The site considered here, on a bacterial toxin of the BrnT family, mixes aliphatic and aromatic side chains with lysine, arginine and glutamate. A binder must cover the nonpolar surface without leaving nearby charged groups short of partners. The binder is a nanobody, numbered sequentially along its chain, as is the target. All structures and binding effects described below are computed, and none has been measured.

Target: MTPLQLRFVDNAFKHGVTEDEIWEVFLNRNLSCVIVLYRKSGAEKIYNALGASEAGRYLVIGFVKETERTYRVIHANDMKDFERKRFKKLRHKK

Starting nanobody: QVQLVESGGGLVQAGGSLRLSCAASGSIAGAVLVGWYRQAPGKQRELVAAIFLGTLTDYADSVKGRFTLSRDNAKNTVYLQMNSLKPEDTAVYYCNVPTRRDYWGQGTQVTVSS

Computed backbone of the complex, before any changes:
């Protein structure tokens, strides 16, 4: 039986974000991570995790549900200016 | 060392309710993704529900409308509120945090009598 998994596609690493940094965002030790719906295309929903690596790198991690047990990470990038503004707003939400 | 502890299982009559707790500590205390699984005797472990930070939730069809996930960030605890319980919900319930080393608790038994 396969536990709940994150699966990484090659495209997720094209912009210099490492697998370790992606795991750091999902571990969320600094408690800054927020999850937003990024896009809905038909039945498929793409979510973004906005957070920071342990070294303080602000990242956007895109993911989708692939199976009942697997979420597929499809991209990872440094936050752009508009994403940082959104992230600041969402972090202040209680 | 164990970083996930399930509790709240027990024996309950059909139609009853239980609240399960998954307490996380150490390096995984803040983890974004927490899943609840169950395993009935002789069956494979199945995903019941998953929560991302207390707002995004996903439920198996068999439990939608009856089970509700929530998260208490101050206690680093995820709760599975199980209402309208049925005998087919009888299983050991496990919580899981996906990492490179998957973290599982030891499980908590839920038994629903007819």
């Amino acid at each position: 039986m396969t536990p709940l998994q994150l699966r990484f596609v090659d495209n997720a690493f094209k912009h210099g974000v490492t697998e370790d940094e992606i795991w750091e965002v999902f571990l969320n030790r600094n408690l800054s991570c927020v999850i937003v719906l990024y896009r809905k295309s038909g039945a498929e929903k793409i979510y973004n995790a906005l957070g920071a690596s342990e070294a303080g790198r602000y990242l956007v991690i895109g993911f989708v549900k692939e199976t009942e047990r697997t979420y597929r990470v499809i991209h990872a990038n440094d936050m752009k200016d508009f994403e940082r503004k959104r992230f600041k707003k969402l972090r202040h939400k209680k | 060392q164990v970083q996930l502890v399930e509790s709240g299982g027990g024996l309950v009559q059909a139609g009853g309710s239980l609240r399960l707790s998954c307490a996380a500590s150490g390096s995984i205390a803040g983890a974004v993704l927490v899943g609840w699984y169950r395993q009935a005797p002789g069956k494979q472990r199945e995903l019941v529900a998953a929560i991302f930070l207390g707002t995004l939730t996903d439920y198996a069809d068999s439990v939608k409308g009856r089970f509700t996930l929530s998260r208490d960030n101050a206690k680093n605890t995820v709760y599975l509120q199980m209402n309208s319980l049925k005998p087919e919900d009888t299983a050991v319930y496990y919580c899981n945090v996906p990492t490179r080393r998957d973290y599982w608790g030891q499980g908590t038994q839920v038994t629903v009598s007819s």

The starting nanobody is the initial running best, and each design is built on and compared with the running best of that moment.

With L33A in place, predicted binding falls sharply. Binder L33, in CDR1, rests against L4 on a target strand, whereas the alanine design cannot be placed reliably on the target. A methyl group is presumably too short to maintain this hydrophobic contact, and leucine stays.

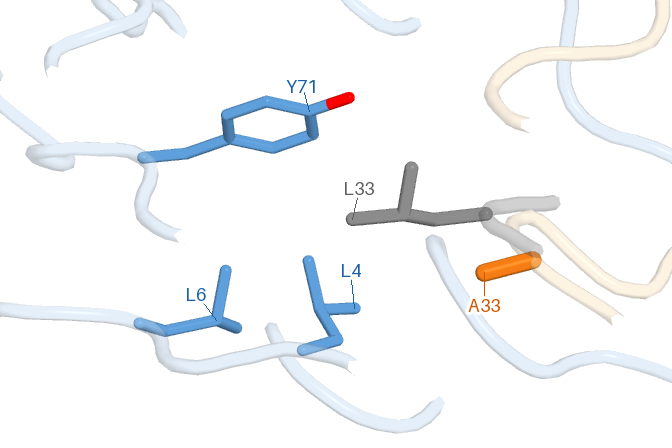
L33A near target L4, L6 and Y71, with the old side chain gray, the new one orange and target residues blue. In every panel, a dashed line is a polar contact in that particular model; the discussion ignores those that don't recur across predictions.

G30D, L33P and D102F, applied together, yield a much looser predicted binder, with no dependable model of the complex. In the running best, the G30 backbone hydrogen-bonds to target N28, L33 meets target L4, and D102 in CDR3 grazes target P3. Losing glycine's flexibility or introducing proline's rigidity could distort CDR1, but the three effects cannot be separated.

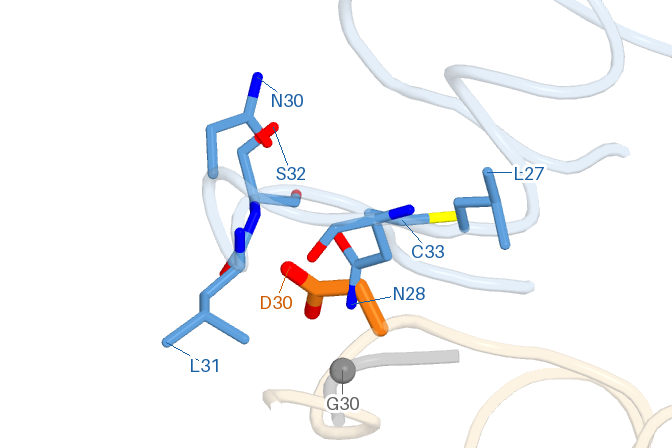
G30D, overlaid on the earlier pose, near target L27, N28 and C33.

The computed reading of D58W is a probable large loss in affinity. Binder D58, in CDR2, forms a salt bridge with target K65 and a hydrogen bond with target Y71. Tryptophan removes the negative charge and adds considerable bulk, either of which may explain why no credible binding geometry emerges.

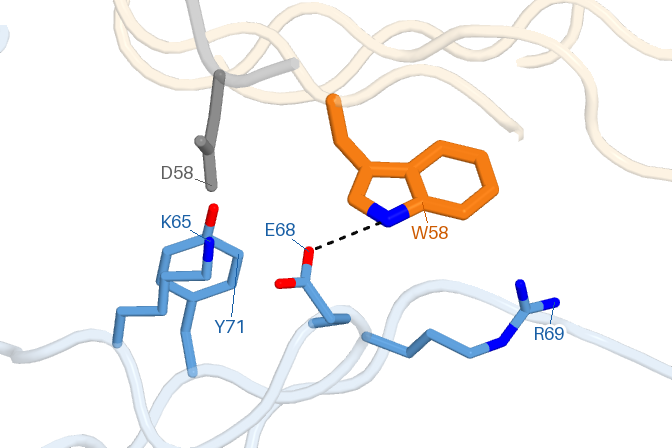
D58W beside target K65, E68, R69 and Y71.

Introduced together, S27K, L33Y and R100K give a predicted affinity that is severely compromised. Beforehand, the S27 backbone hydrogen-bonds to target R29, L33 touches target L4, and R100 in CDR3 pairs with target E19 and D20 while lying against W23. Lysine preserves the charge at position 100, yet the complex becomes uncertain, and no single replacement can be blamed.

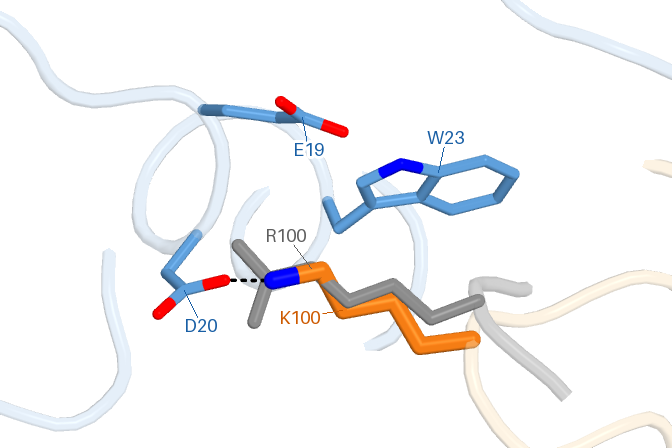
R100K near target E19, D20 and W23.

With R100L in place, modelled binding drops steeply. Leucine could in principle cover target W23, but it cannot reproduce arginine's salt bridges to E19 and D20. The absence of a reliable pose suggests that this arrangement of the complex depends on the charge pairing.

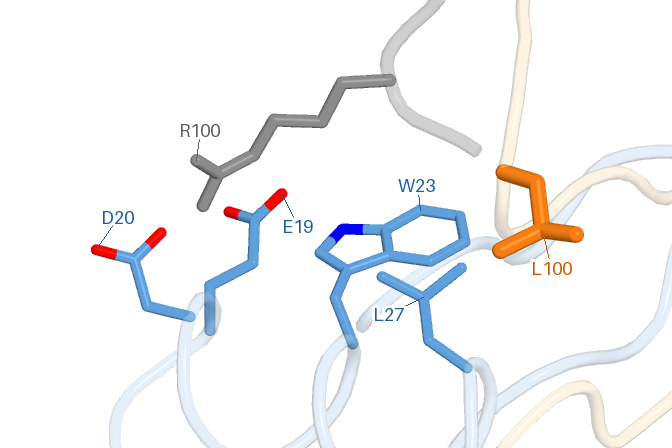
R100L, overlaid on the earlier pose, near target E19, D20, W23 and L27.

D102E, applied to the still unchanged nanobody, yields a tighter predicted binder. The extra methylene turns a glancing approach to target P3 into proper packing. Binder Y37 and N96 gain hydrogen bonds to the backbone of target T2 and L4, respectively, and binder L47 reaches target E68, although the bond from binder S27 to target R29 is lost. The benefit plausibly comes from closer seating against the target's N-terminus. This design becomes the running best.

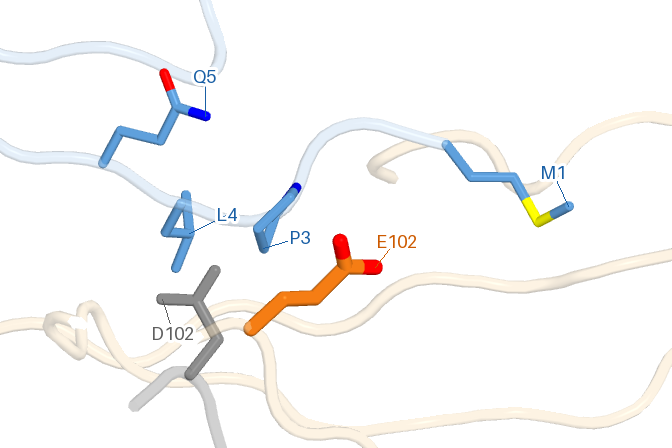
D102E beside target M1, P3, L4 and Q5.

For V32T, the calculation points to a probable loss in affinity. Binder V32, in CDR1, makes a backbone hydrogen bond with target F26 and nestles among F26, N28, C33 and I35. Threonine keeps that bond and adds another to the F26 backbone, but no longer touches I35, while binder P98 leaves target Q5. In this pocket, a hydroxyl apparently fails to repay the loss of a methyl group, so valine is retained.

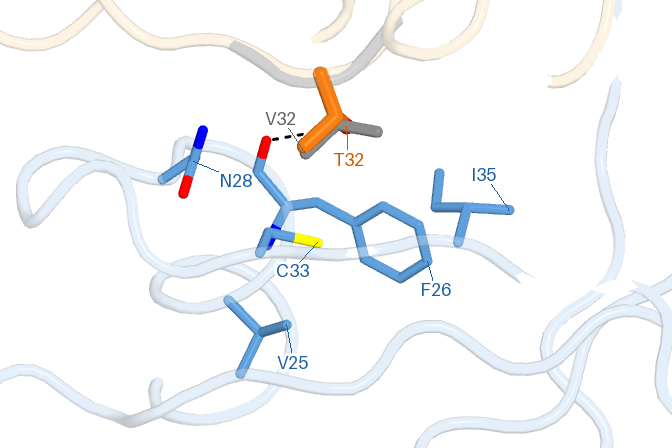
V32T among target V25, F26, N28, C33 and I35.

Introduced into the binder that now carries E102, R100L gives a predicted affinity that is greatly reduced. Here R100 pairs with target D20 and leans on W23, and with leucine the model again finds no trustworthy placement. The closer N-terminal contacts do not seem to make that salt bridge dispensable.

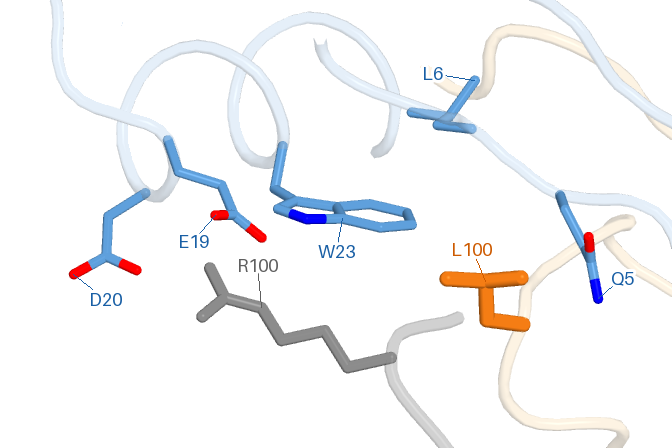
R100L, overlaid on the earlier pose, near target D20 and W23.

With S27T, I28L and L33Q in place, predicted binding falls a long way. Of these CDR1 residues, S27 only skims target L27 and R29, I28 contacts L27, and L33 lies against target L4 and Y71. A polar glutamine at that last contact is a plausible reason for the unresolved pose, but the accompanying replacements may contribute.

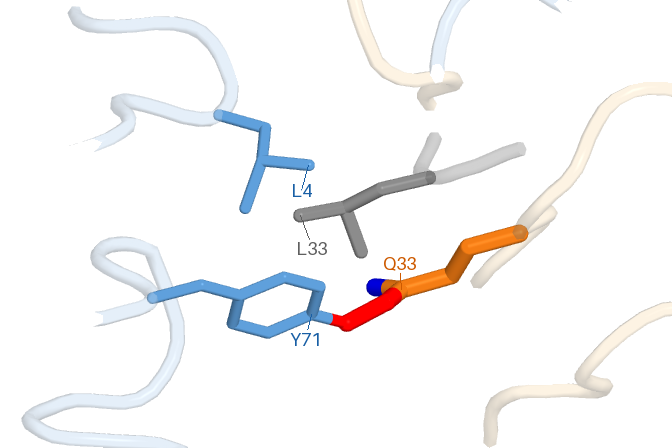
L33Q near target L4 and Y71.

R100E, applied to the running best, yields a far looser binder in the model. Glutamate abolishes the salt bridge with target D20 and scarcely reaches W23. Binder Y37 and N96 also lose their hydrogen bonds to the target backbone, despite small gains elsewhere. An acid is probably ill suited to an already acidic patch.

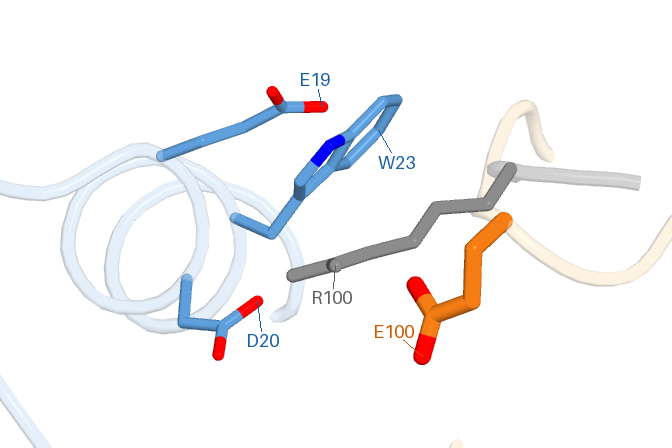
R100E near target E19, D20 and W23.

The computed reading of A31W is a probable large loss in affinity. Binder A31 holds CDR1 close to the target through a backbone-to-backbone hydrogen bond with helical L27. The tryptophan design has no well-defined pose, perhaps because so close an approach leaves no room for an indole ring.

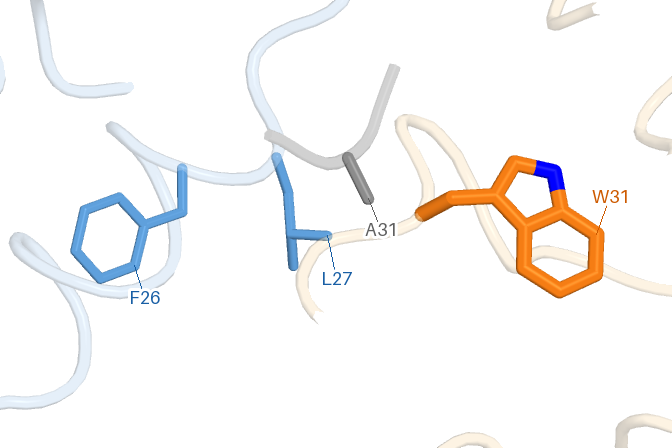
A31W beside target F26 and L27.

Introduced together, V32T, P98Y and E102D give a predicted affinity that is greatly improved. The nanobody shifts on the target. T32 leaves valine's pocket to touch target L4, with a hydrogen bond to the F26 backbone. In CDR3, Y98 covers target L4 and L27, where proline met L4, Q5 and W23, and D102 exchanges glutamate's contact with P3 for a salt bridge to target R69. Binder L33 and Y37 also engage R69, while the bond from binder A31 to target L27 disappears.

Threonine alone was unfavorable, and aspartate had been bettered by glutamate, so their value seems to depend on the new geometry. No one replacement can take the credit, and all three pass into the running best.

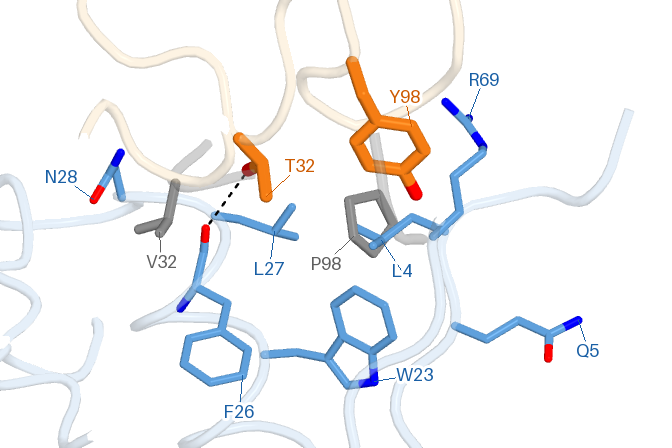
V32T and P98Y near target L4, Q5, W23, F26, L27, N28 and R69.

With R100F in place, predicted binding rises. The shift has left binder R100 beside target R29, a like charge. Phenylalanine removes that presumed repulsion and lies against both L27 and R29. Binder Y37 and A50 gain contacts with target E68 and binder F52 reaches target I35, although Y98 loses target L27. A nonpolar residue, poorly tolerated when this position faced D20, appears to suit its new neighbors, and F100 is carried forward.

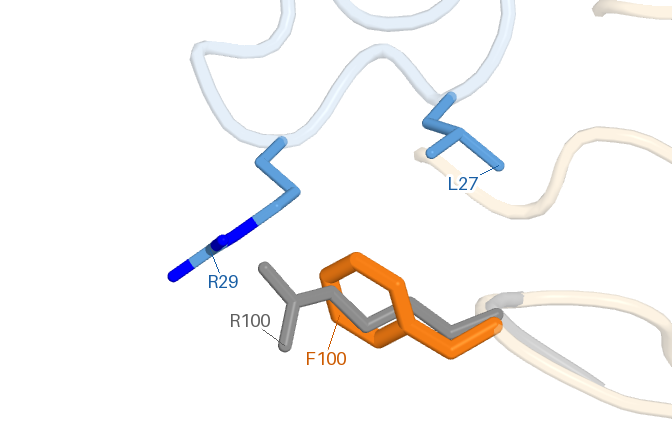
R100F beside target L27 and R29.

T32L, Y98Q and F100R, applied together, yield a looser predicted binder. L32 spreads over target L4, L6, W23 and F26 but lacks threonine's hydrogen bond. Q98 keeps the contact with L4 and bonds to its backbone, and R100 leaves L27 and R29 to return to D20 and W23. Meanwhile, binder G30 loses its bond to target N28, and binder Y37 its bond to target E68. The new contacts apparently do not offset these losses, though the responsible replacement is not isolated.

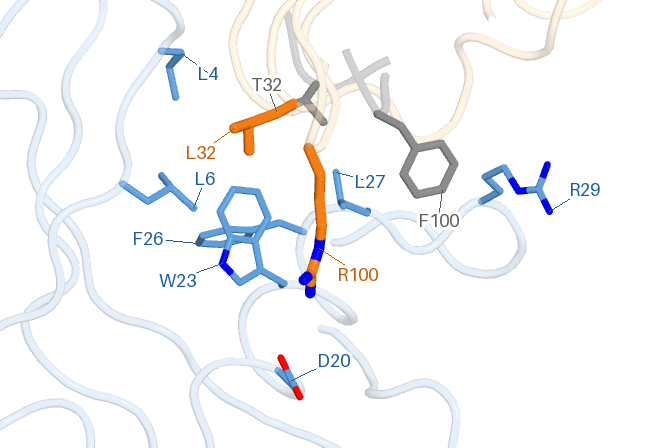
T32L and F100R near target L4, L6, D20, W23, F26, L27 and R29.

For Y98V, the calculation indicates a probable loss in affinity. Both side chains touch target L4, so the contacts do not explain the difference. Tyrosine may cover more surface or better support the CDR3 conformation, and it is retained.

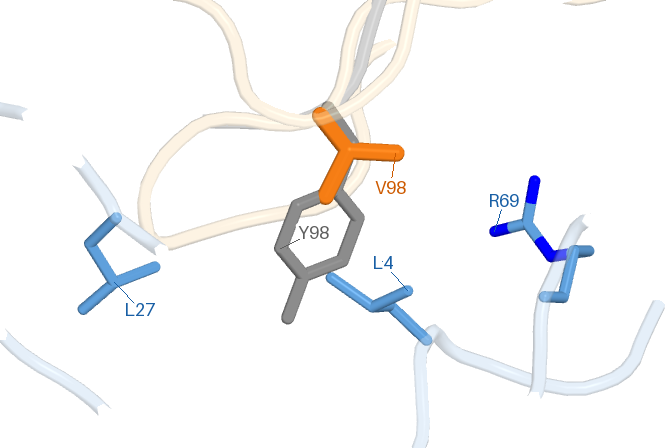
Y98V near target L4, L27 and R69.

Introduced into CDR2, L56E gives a predicted affinity that is badly compromised. Binder L56 sits on a hydrophobic strand surface formed by target I35, Y47 and F63. Burying a carboxylate there would carry a high desolvation cost, which may be why no convincing complex is obtained.

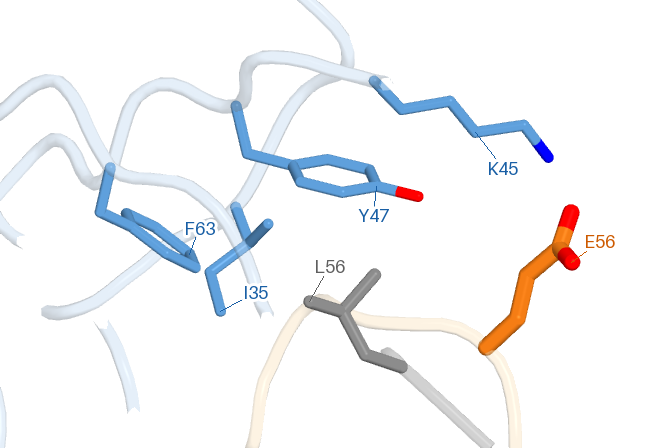
L56E, overlaid on the earlier pose, near target I35, K45, Y47 and F63.

With T32V in place, modelled binding falls. Valine keeps the contact with target L4 and packs against F26 and L27, but cannot supply threonine's hydrogen bond to the F26 backbone. Binder G30 also loses target N28, and binder Y37 and A50 lose target E68. The hydroxyl thus appears useful in the shifted pose, whereas in the earlier pocket the methyl was preferred.

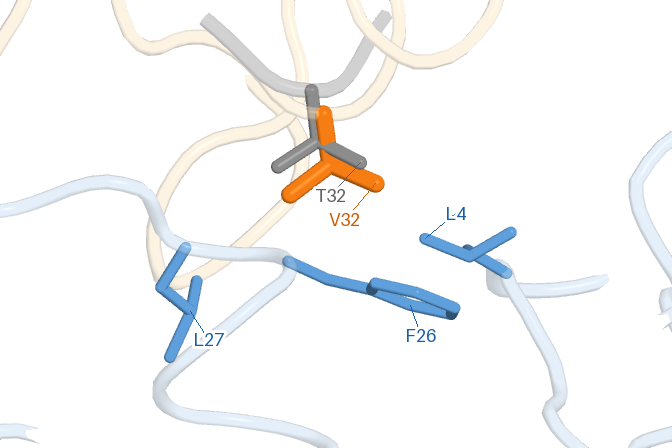
T32V near target L4, F26 and L27.

The best design overall carries V32T, P98Y and R100F, with position 102 back at its original aspartate. It is predicted to bind much more strongly than the starting nanobody, through a confidently modelled interface.

Final nanobody: QVQLVESGGGLVQAGGSLRLSCAASGSIAGATLVGWYRQAPGKQRELVAAIFLGTLTDYADSVKGRFTLSRDNAKNTVYLQMNSLKPEDTAVYYCNVYTFRDYWGQGTQVTVSS

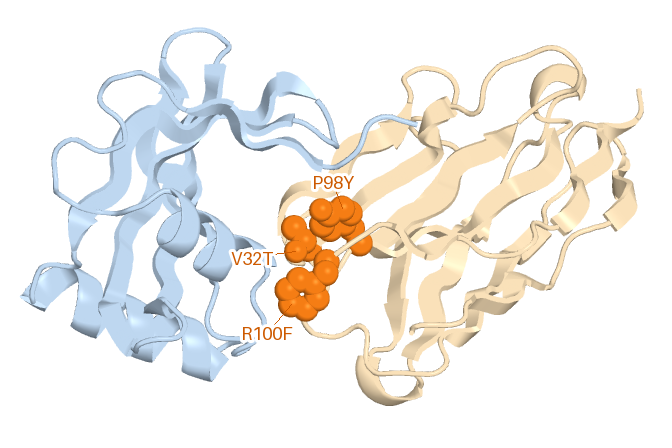
The final complex, with the target pale blue, the binder pale orange and side chains that differ from the start as orange spheres.

For this target, the predictions favor a hydrophobic core with well-matched polar partners around it. Binder F52, L53 and L56 share the nonpolar surface of target F26, I35, Y47, F63 and Y71, while binder L33 and Y98 cover target L4, with tyrosine preferred to valine at 98. In the final pose, position 32 favors a small hydrogen-bond donor for the target F26 backbone, and position 100 an aromatic ring against target L27 and R29. Acids at binder 58 and 102 pair with target K65 and R69, and framework Y37 hydrogen-bonds to target E68 and R69.

The predictions disfavor a charge at 56 and, as tested in the earlier pose, a shortened side chain at 33 or tryptophan at 31 or 58. Position 100 should follow its surroundings: arginine is favored when it faces target D20, but is better avoided beside target R29.